# Mutating a minibinder against an NYN domain-containing protein

The most distinctive residue at this site was a tyrosine, whose broad ring sat on a helix alongside an isoleucine, two valines and a lysine. It belonged to the target, an NYN domain-containing protein, and facing it was a minibinder of 64 residues.

Target sequence: MERVMIFIDGSNFYFSLKSFNNMEINVKKVNFLKLGKKLCVENRKSIRIYYYNAPLNKQEYNEKYIKQQRFFEKLRKTPELNLVLCRLQKRWLNKNKTKYEYAIKGDDIHIAVDTVKLAYNDAYDTAILVSGDGDFAPAIEAVQEKGKRAEQAYFKKGPFWHLKQKCNESIFIDENFTKNCFDNVQ

Starting binder: SLMPLYKFIRKVLKRFFPGFTDEQFERLKRVAGGNPVKALEIFVDLVDNDDRDVDDILDEWARR

All structures here were predicted, and the effect of each mutation was inferred from computation rather than measured. Each candidate was made from the current lead and compared with it, beginning with the starting binder. Mutations were carried forward only when a candidate took over as lead.

## Helix 3 and the target's tyrosine helix

The first candidate changed Pro36 to Gly in binder helix 3, where the proline rested against the target's Tyr120. With glycine, the binder was predicted to bind about as tightly. Gly36 made no lasting contact, while the binder's Phe8 reached the target's Val113 and its Arg15 paired with the target's Asp135. Those gains may have offset the missing ring.

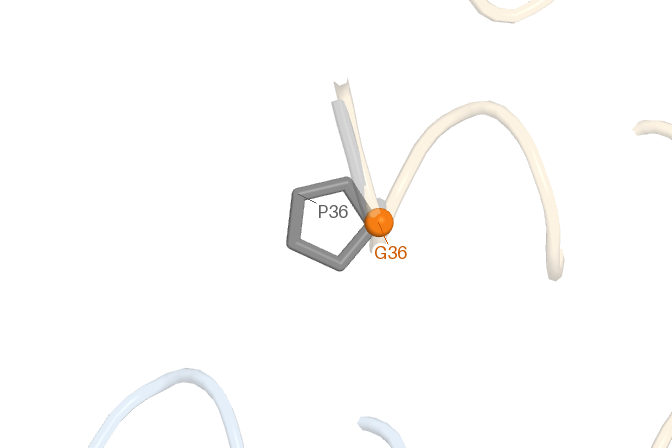
Pro36 to Gly, with the old binder laid onto the new pose, the old residue gray and the new orange; target residues are blue in close-ups, but none is near enough here. Here and below, any dashes link polar atoms that lie close in one sampled model; only those that persist from model to model count as bonds in the text.

Next came Glu41 to Ile, replacing a helix 3 glutamate that formed a salt bridge with the target's Lys117. Swapping in isoleucine was expected to leave an equally good binder. Ile41 found no consistent partner, which suggested that the salt bridge had contributed little. Charge pairs that compete with water often behave that way.

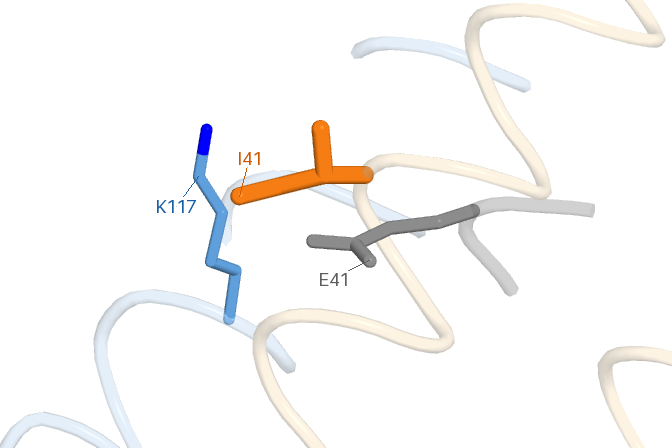
Glu41 to Ile, beside the target's Lys117.

Asp48 to Asn altered a helix 3 residue that made backbone hydrogen bonds with the target's Arg87 and Lys105, plus a hydrogen bond to its His110. Introduced into the binder, the amide gave a predicted affinity that was conserved. Asn48 kept only the bond to the target's Arg87, so the negative charge seemed dispensable.

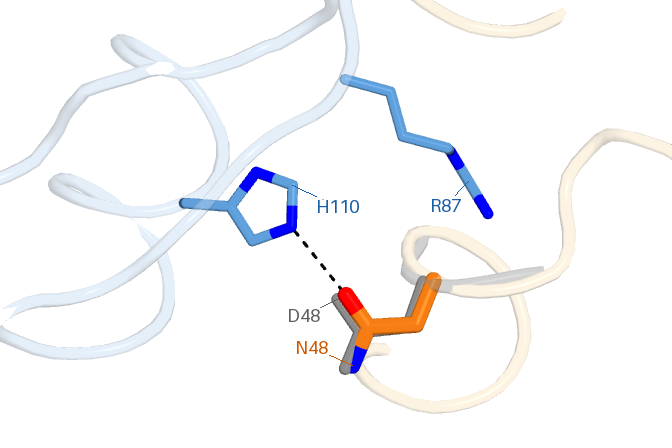
Asp48 to Asn, with the target's Arg87 and His110 and the old binder laid onto the new pose.

Asp48 to Ala cut the same hydrogen-bonding side chain back to a methyl group. With alanine, the modelled binder again appeared to hold on just as tightly. Ala48 only grazed the target's Gln89. Taken together, the two substitutions suggested that this polar network added little net binding, however convincing it looked.

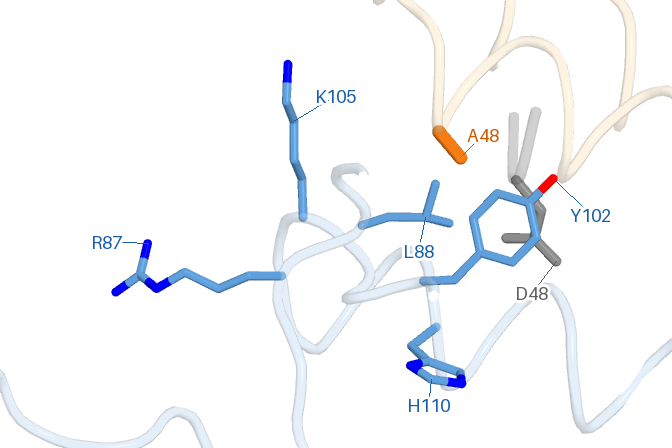
Asp48 to Ala, among the target's Arg87, Leu88, Tyr102, Lys105 and His110.

## The middle of helix 3 and the binder's loops

Ser1 to Leu and Leu40 to Arg came together. The terminal serine had brushed the target's Glu145, while Leu40, in helix 3, lay against the target's Val113 and Val116. Swapping in the pair left a weaker predicted binder, one that could not be placed reliably on the target. A charge pushed against two valines was a plausible cause, although neither mutation was tested alone.

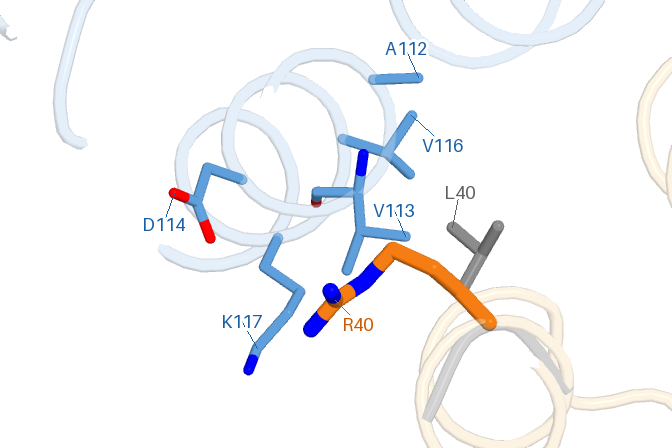
Leu40 to Arg, laid onto the earlier pose near the target's Val113, Asp114, Val116 and Lys117.

Asn49 to Asp changed a loop residue in slight contact with the target's Lys105. The computed affinity was essentially unchanged. Asp49 formed no stable pair with that lysine, and although the binder's Lys11 gained a salt bridge to the target's Asp135, its Asp48 lost the backbone bond to the target's Lys105. The contacts seemed to have been reshuffled without profit.

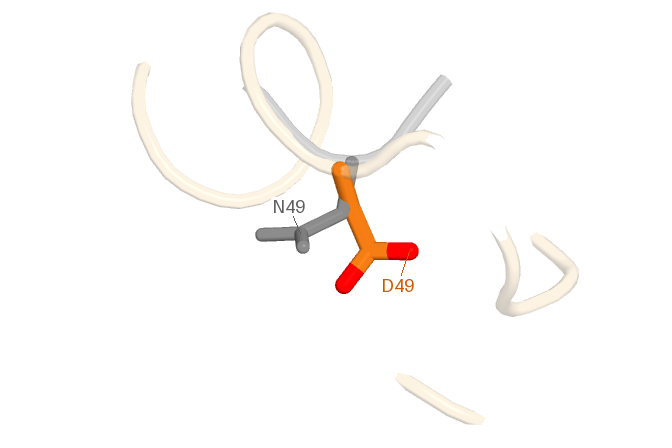
Asn49 to Asp, with the old binder laid onto the new pose and no target residue near enough to draw.

Another candidate combined Phe17 to His, at a loop position with no regular target contact, and Leu40 to Val, at the residue facing the target's Val113 and Val116. With both mutations, the binder was predicted to bind just as tightly. His17 stayed clear of the target and Val40 touched the same valines, so a smaller hydrophobic side chain apparently sufficed.

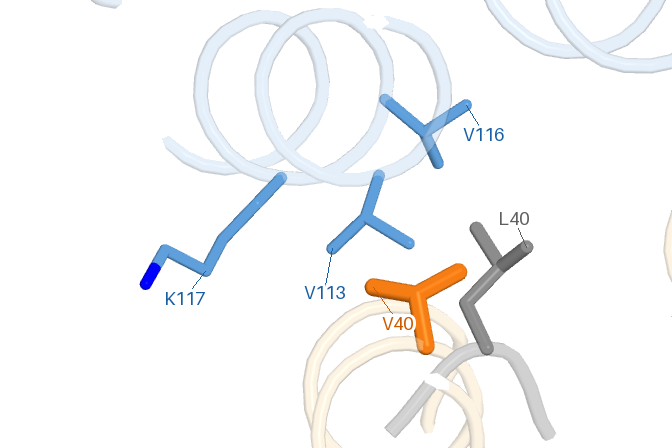
Leu40 to Val, with the target's Val113, Val116 and Lys117.

## The contact faces of helices 1 and 3

Pro4 to Phe replaced a helix 1 residue that skimmed the target's Pro138 and Glu141. Swapping in phenylalanine left an equally good binder in the prediction. Phe4 leaned on the target's Glu145, and the binder's Ser1 gained a backbone hydrogen bond with the target's Tyr120. An aromatic ring probably had little to gain on such an acidic patch.

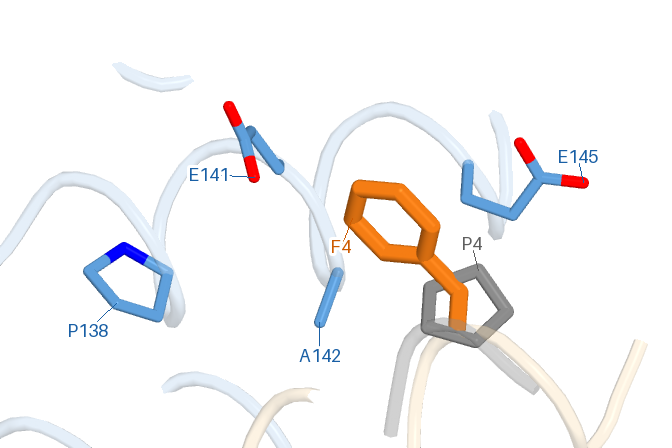
Pro4 to Phe, with the target's Pro138, Glu141, Ala142 and Glu145 and the old binder laid onto the new pose.

Glu41 to Phe revisited the salt-bridge partner of the target's Lys117. Introduced here, phenylalanine compromised the predicted affinity, and no dependable bound arrangement emerged. Since isoleucine had removed the same charge harmlessly, the ring's size or shape was a likelier problem than the lost salt bridge.

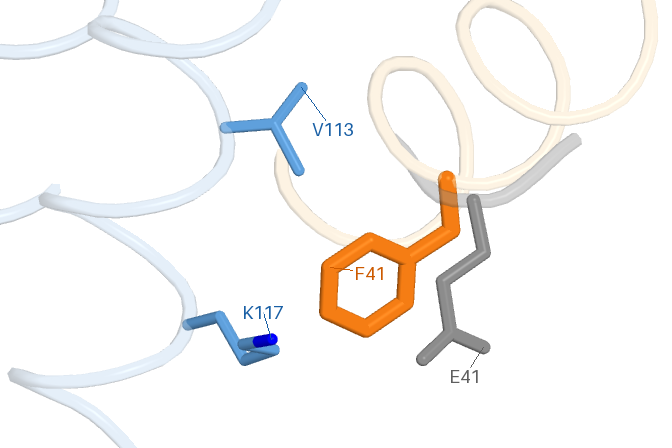
Glu41 to Phe, near the target's Val113 and Lys117.

Leu5 to Phe was paired with Phe43 to Tyr. Leu5, in helix 1, had sat against the target's Pro138, and Phe43, in helix 3, against the target's Ile109. With these mutations, the binder was predicted to bind less tightly, and its position became uncertain. Extra bulk at position 5, a hydroxyl in nonpolar surroundings at position 43, or both could have been responsible.

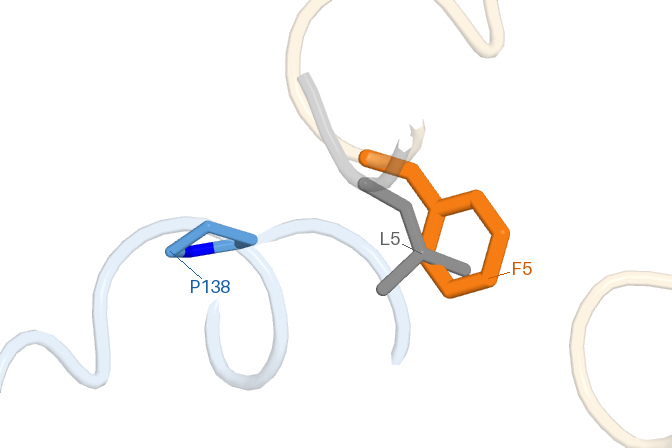
Leu5 to Phe, laid onto the earlier pose beside the target's Pro138.

Val44 to His changed a helix 3 residue that touched the target's Val113. Swapping in histidine was expected to leave binding about the same. His44 lay against the target's His110 and hydrogen-bonded to it, while the binder's Phe8 picked up the target's Val113. The position seemed able to trade a hydrophobic contact for a polar one.

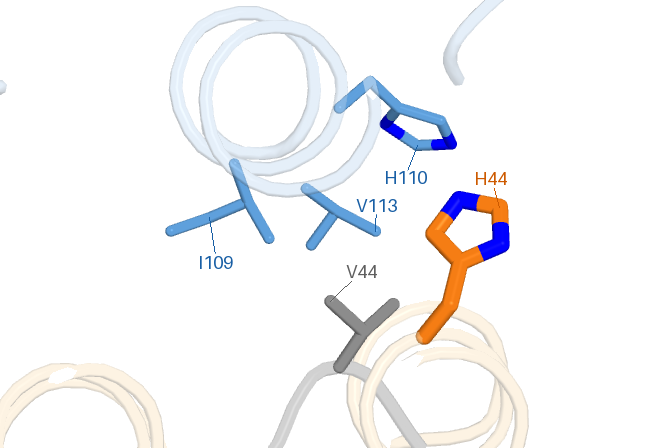
Val44 to His, with the target's Ile109, His110 and Val113.

Phe43 to Arg replaced the ring on the target's Ile109, this time as a lone mutation. The predicted affinity was severely compromised, and the binder had no trustworthy placement. An isoleucine offers nothing to repay the cost of stripping water from a charge, so position 43 probably needed a nonpolar side chain. The starting binder remained the current lead.

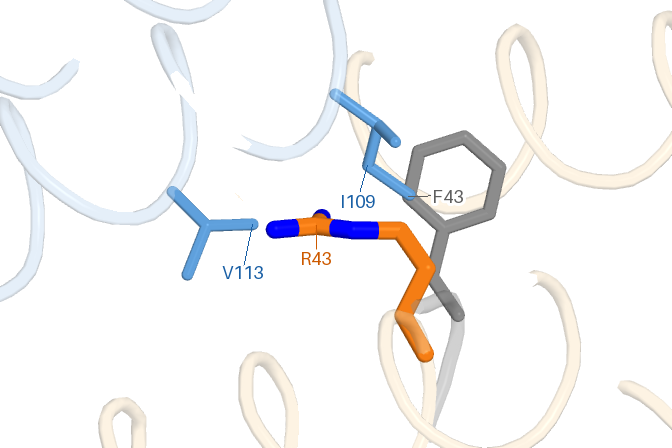
Phe43 to Arg, facing the target's Ile109 and Val113.

## The target's strand and the neighbouring helix face

Phe16 to Met arrived with Asp50 to Leu. Phe16, in helix 1, had no persistent target contact, while the loop residue Asp50 formed a salt bridge with the target's Lys105. With the pair, the binder was predicted to bind more tightly, and this candidate became the current lead.

Leu50 lay along the target's strand at Gln89, Lys90 and Arg91, and Met16 lightly touched the target's Arg91, Ala103 and Ile109. The binder's Asp51 also reached the target's Trp92, and its Lys11 paired with the target's Asp135. Long polar side chains have hydrocarbon stems that a leucine can cover, which may have helped, but the credit could not be divided between the mutations.

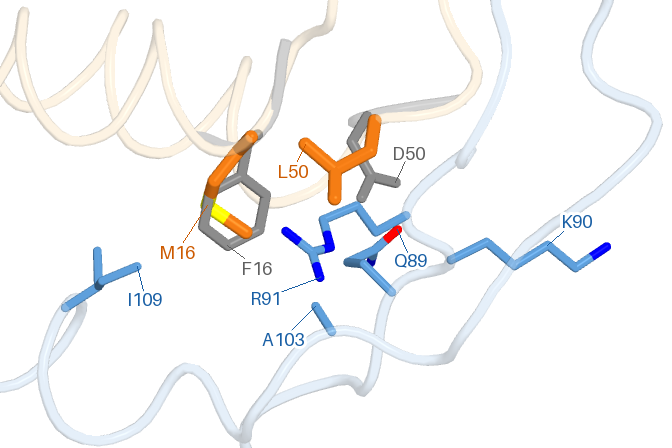
Asp50 to Leu and Phe16 to Met, with the target's Gln89, Lys90, Arg91, Ala103 and Ile109 and the old binder laid onto the new pose.

Pro36 to Gly was then made in this lead, again removing a ring that rested on the target's Tyr120. Swapping in glycine now left a stronger predicted binder, and the mutation was carried forward.

Gly36 hardly touched the tyrosine, but the binder's Leu5 now settled against it. The binder's Phe8 reached the target's Val116, and its Lys7 paired with the target's Glu141, while helix 3 gave up some packing. Removing the proline may have let helix 1 seat more closely. Since the same mutation had been neutral earlier, its value apparently depended on the changes at positions 16 and 50.

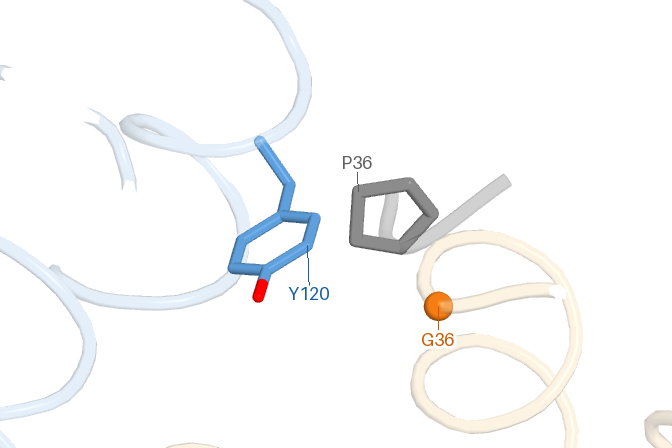
Pro36 to Gly, beside the target's Tyr120.

Val12 to Ala shortened a helix 1 residue that only just reached the target's Ile109. Introduced into the lead, alanine lowered the predicted affinity sharply and was not kept. Ala12 had no sustained target contact, but so small a loss did not explain so large an effect. The valine may have supported the binder's own core.

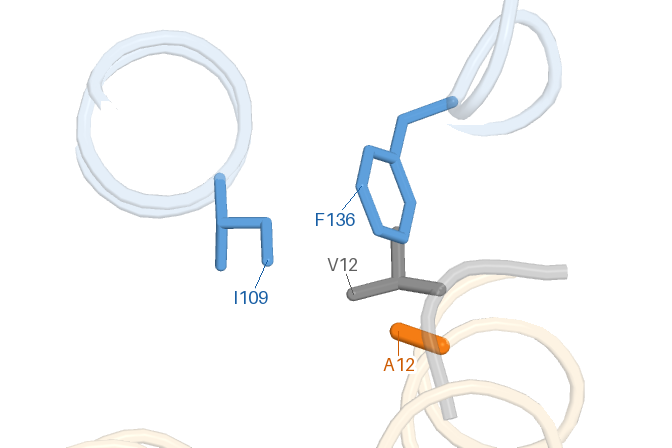
Val12 to Ala, near the target's Ile109 and Phe136.

Leu40 to Val came next, on its own. In the current lead, the leucine contacted the target's Val116, Lys117 and Tyr120. With valine, the binder was predicted to bind far more tightly, and this candidate took over as lead.

Val40 kept the target's Lys117 and Tyr120 and gained no new partner, so the contacts alone did not account for the improvement. A shorter side chain may have let the surfaces fit together better. Valine had made no clear difference alongside Phe17 to His in the starting binder, but position 40 had faced a somewhat different patch there.

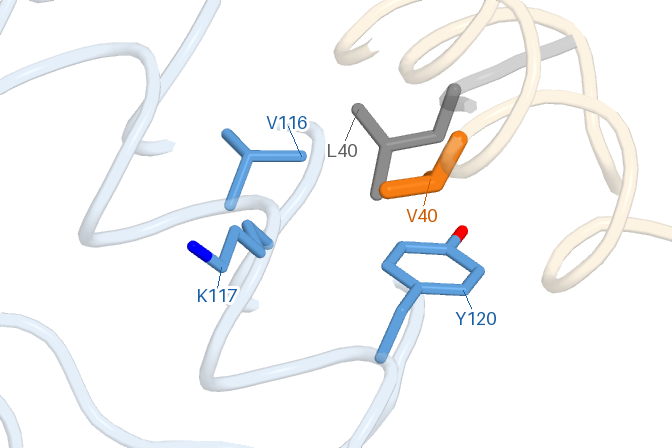
Leu40 to Val, with the target's Val116, Lys117 and Tyr120.

## The binder's N-terminus and the target's acidic patch

Ser1 to Asn was combined with Asp51 to Asn. Ser1 had made a backbone hydrogen bond with the target's Glu145, and the loop residue Asp51 had grazed the target's Trp92 and Lys97. Swapping in both asparagines left an equally good predicted binder, so the lead stood. Asn1 rested on the target's Glu145, while Asn51 formed a backbone-to-backbone hydrogen bond with the target's Lys90 and a backbone bond with its Trp92. These bonds may merely have replaced ones to water.

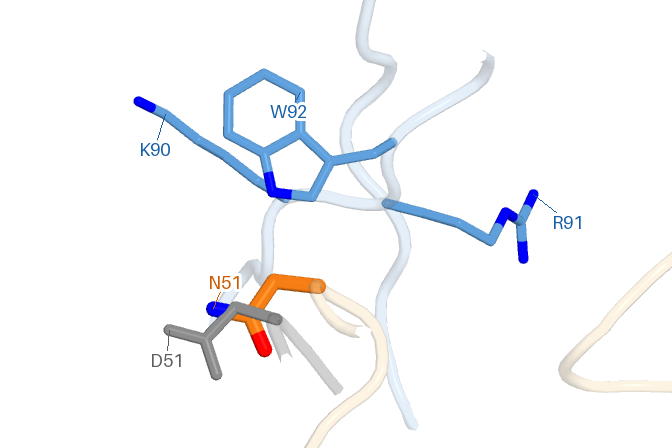
Asp51 to Asn, alongside the target's Lys90, Arg91 and Trp92.

Pro4 to Tyr and Val12 to Leu both altered helix 1. Pro4 had lain against the target's Glu141 and Glu145, and Val12 had brushed the target's Ile109 and Val113. Introduced together, they gave a computed affinity that was conserved, and neither was kept. Tyr4 retained both glutamate contacts and added a backbone hydrogen bond with the target's Glu145, while Leu12 skimmed the target's Ala112 and Val113. In this pairing at least, position 12 seemed to tolerate a larger aliphatic side chain.

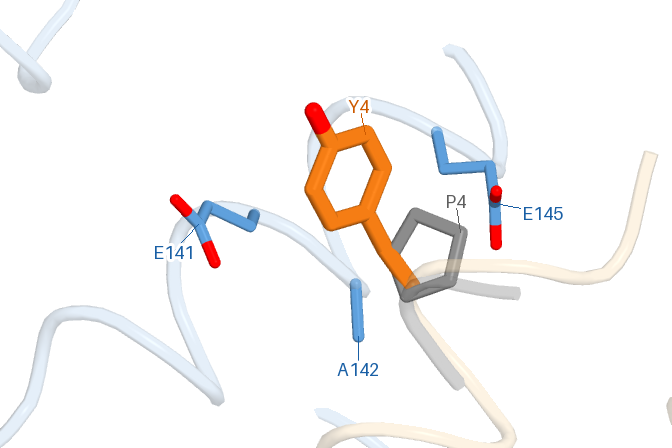
Pro4 to Tyr, with the target's Glu141, Ala142 and Glu145.

## The interface as a whole

The best design overall carried Phe16 to Met, Pro36 to Gly, Leu40 to Val and Asp50 to Leu. It was predicted to bind far better than the starting binder, and its interface was modelled with confidence.

Final binder: SLMPLYKFIRKVLKRMFPGFTDEQFERLKRVAGGNGVKAVEIFVDLVDNLDRDVDDILDEWARR

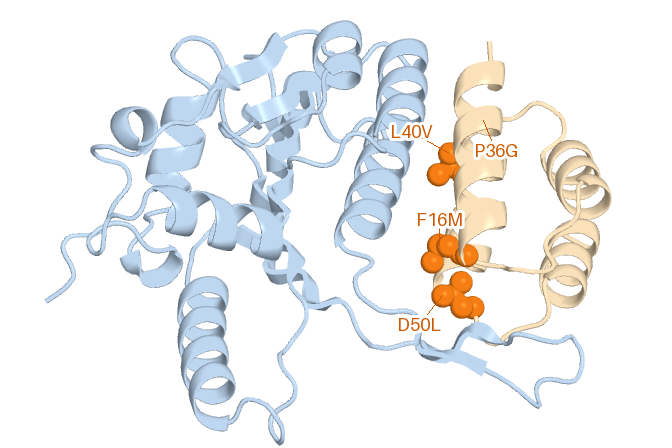
The final complex, with the target pale blue, the binder pale orange and the side chains that differ from the start as orange spheres.

The predictions favored a hydrophobic centre with charge pairs beside it. From binder helix 1, Phe8 covered the target's Ala112, Val113, Val116, Pro138 and Ala139, Leu5 met the target's Tyr120, and Arg15 and Met16 lay on the target's Ile109. The binder's Lys7 and Lys11 paired with the target's Glu141 and Asp135, though neither they nor Phe8 were tested by mutation. From helix 3, Phe43 met the target's Val113, and Val40 and Val44 met its Lys117.

For this target, the models preferred a nonpolar ring at binder position 43 and at least valine's bulk at 12. They favored methionine at 16 together with leucine at 50 and, on that background, glycine at 36 followed by a compact valine at 40. They argued against arginine at 43, alanine at 12 and phenylalanine at 41. Arginine at 40, phenylalanine at 5 and tyrosine at 43 were also suspect, though each was seen only in a double mutant. Adding or removing polar contacts at the edges generally did little for predicted binding, which seemed to depend more on nonpolar side chains sized to fit the target's tyrosine helix and nearby strand.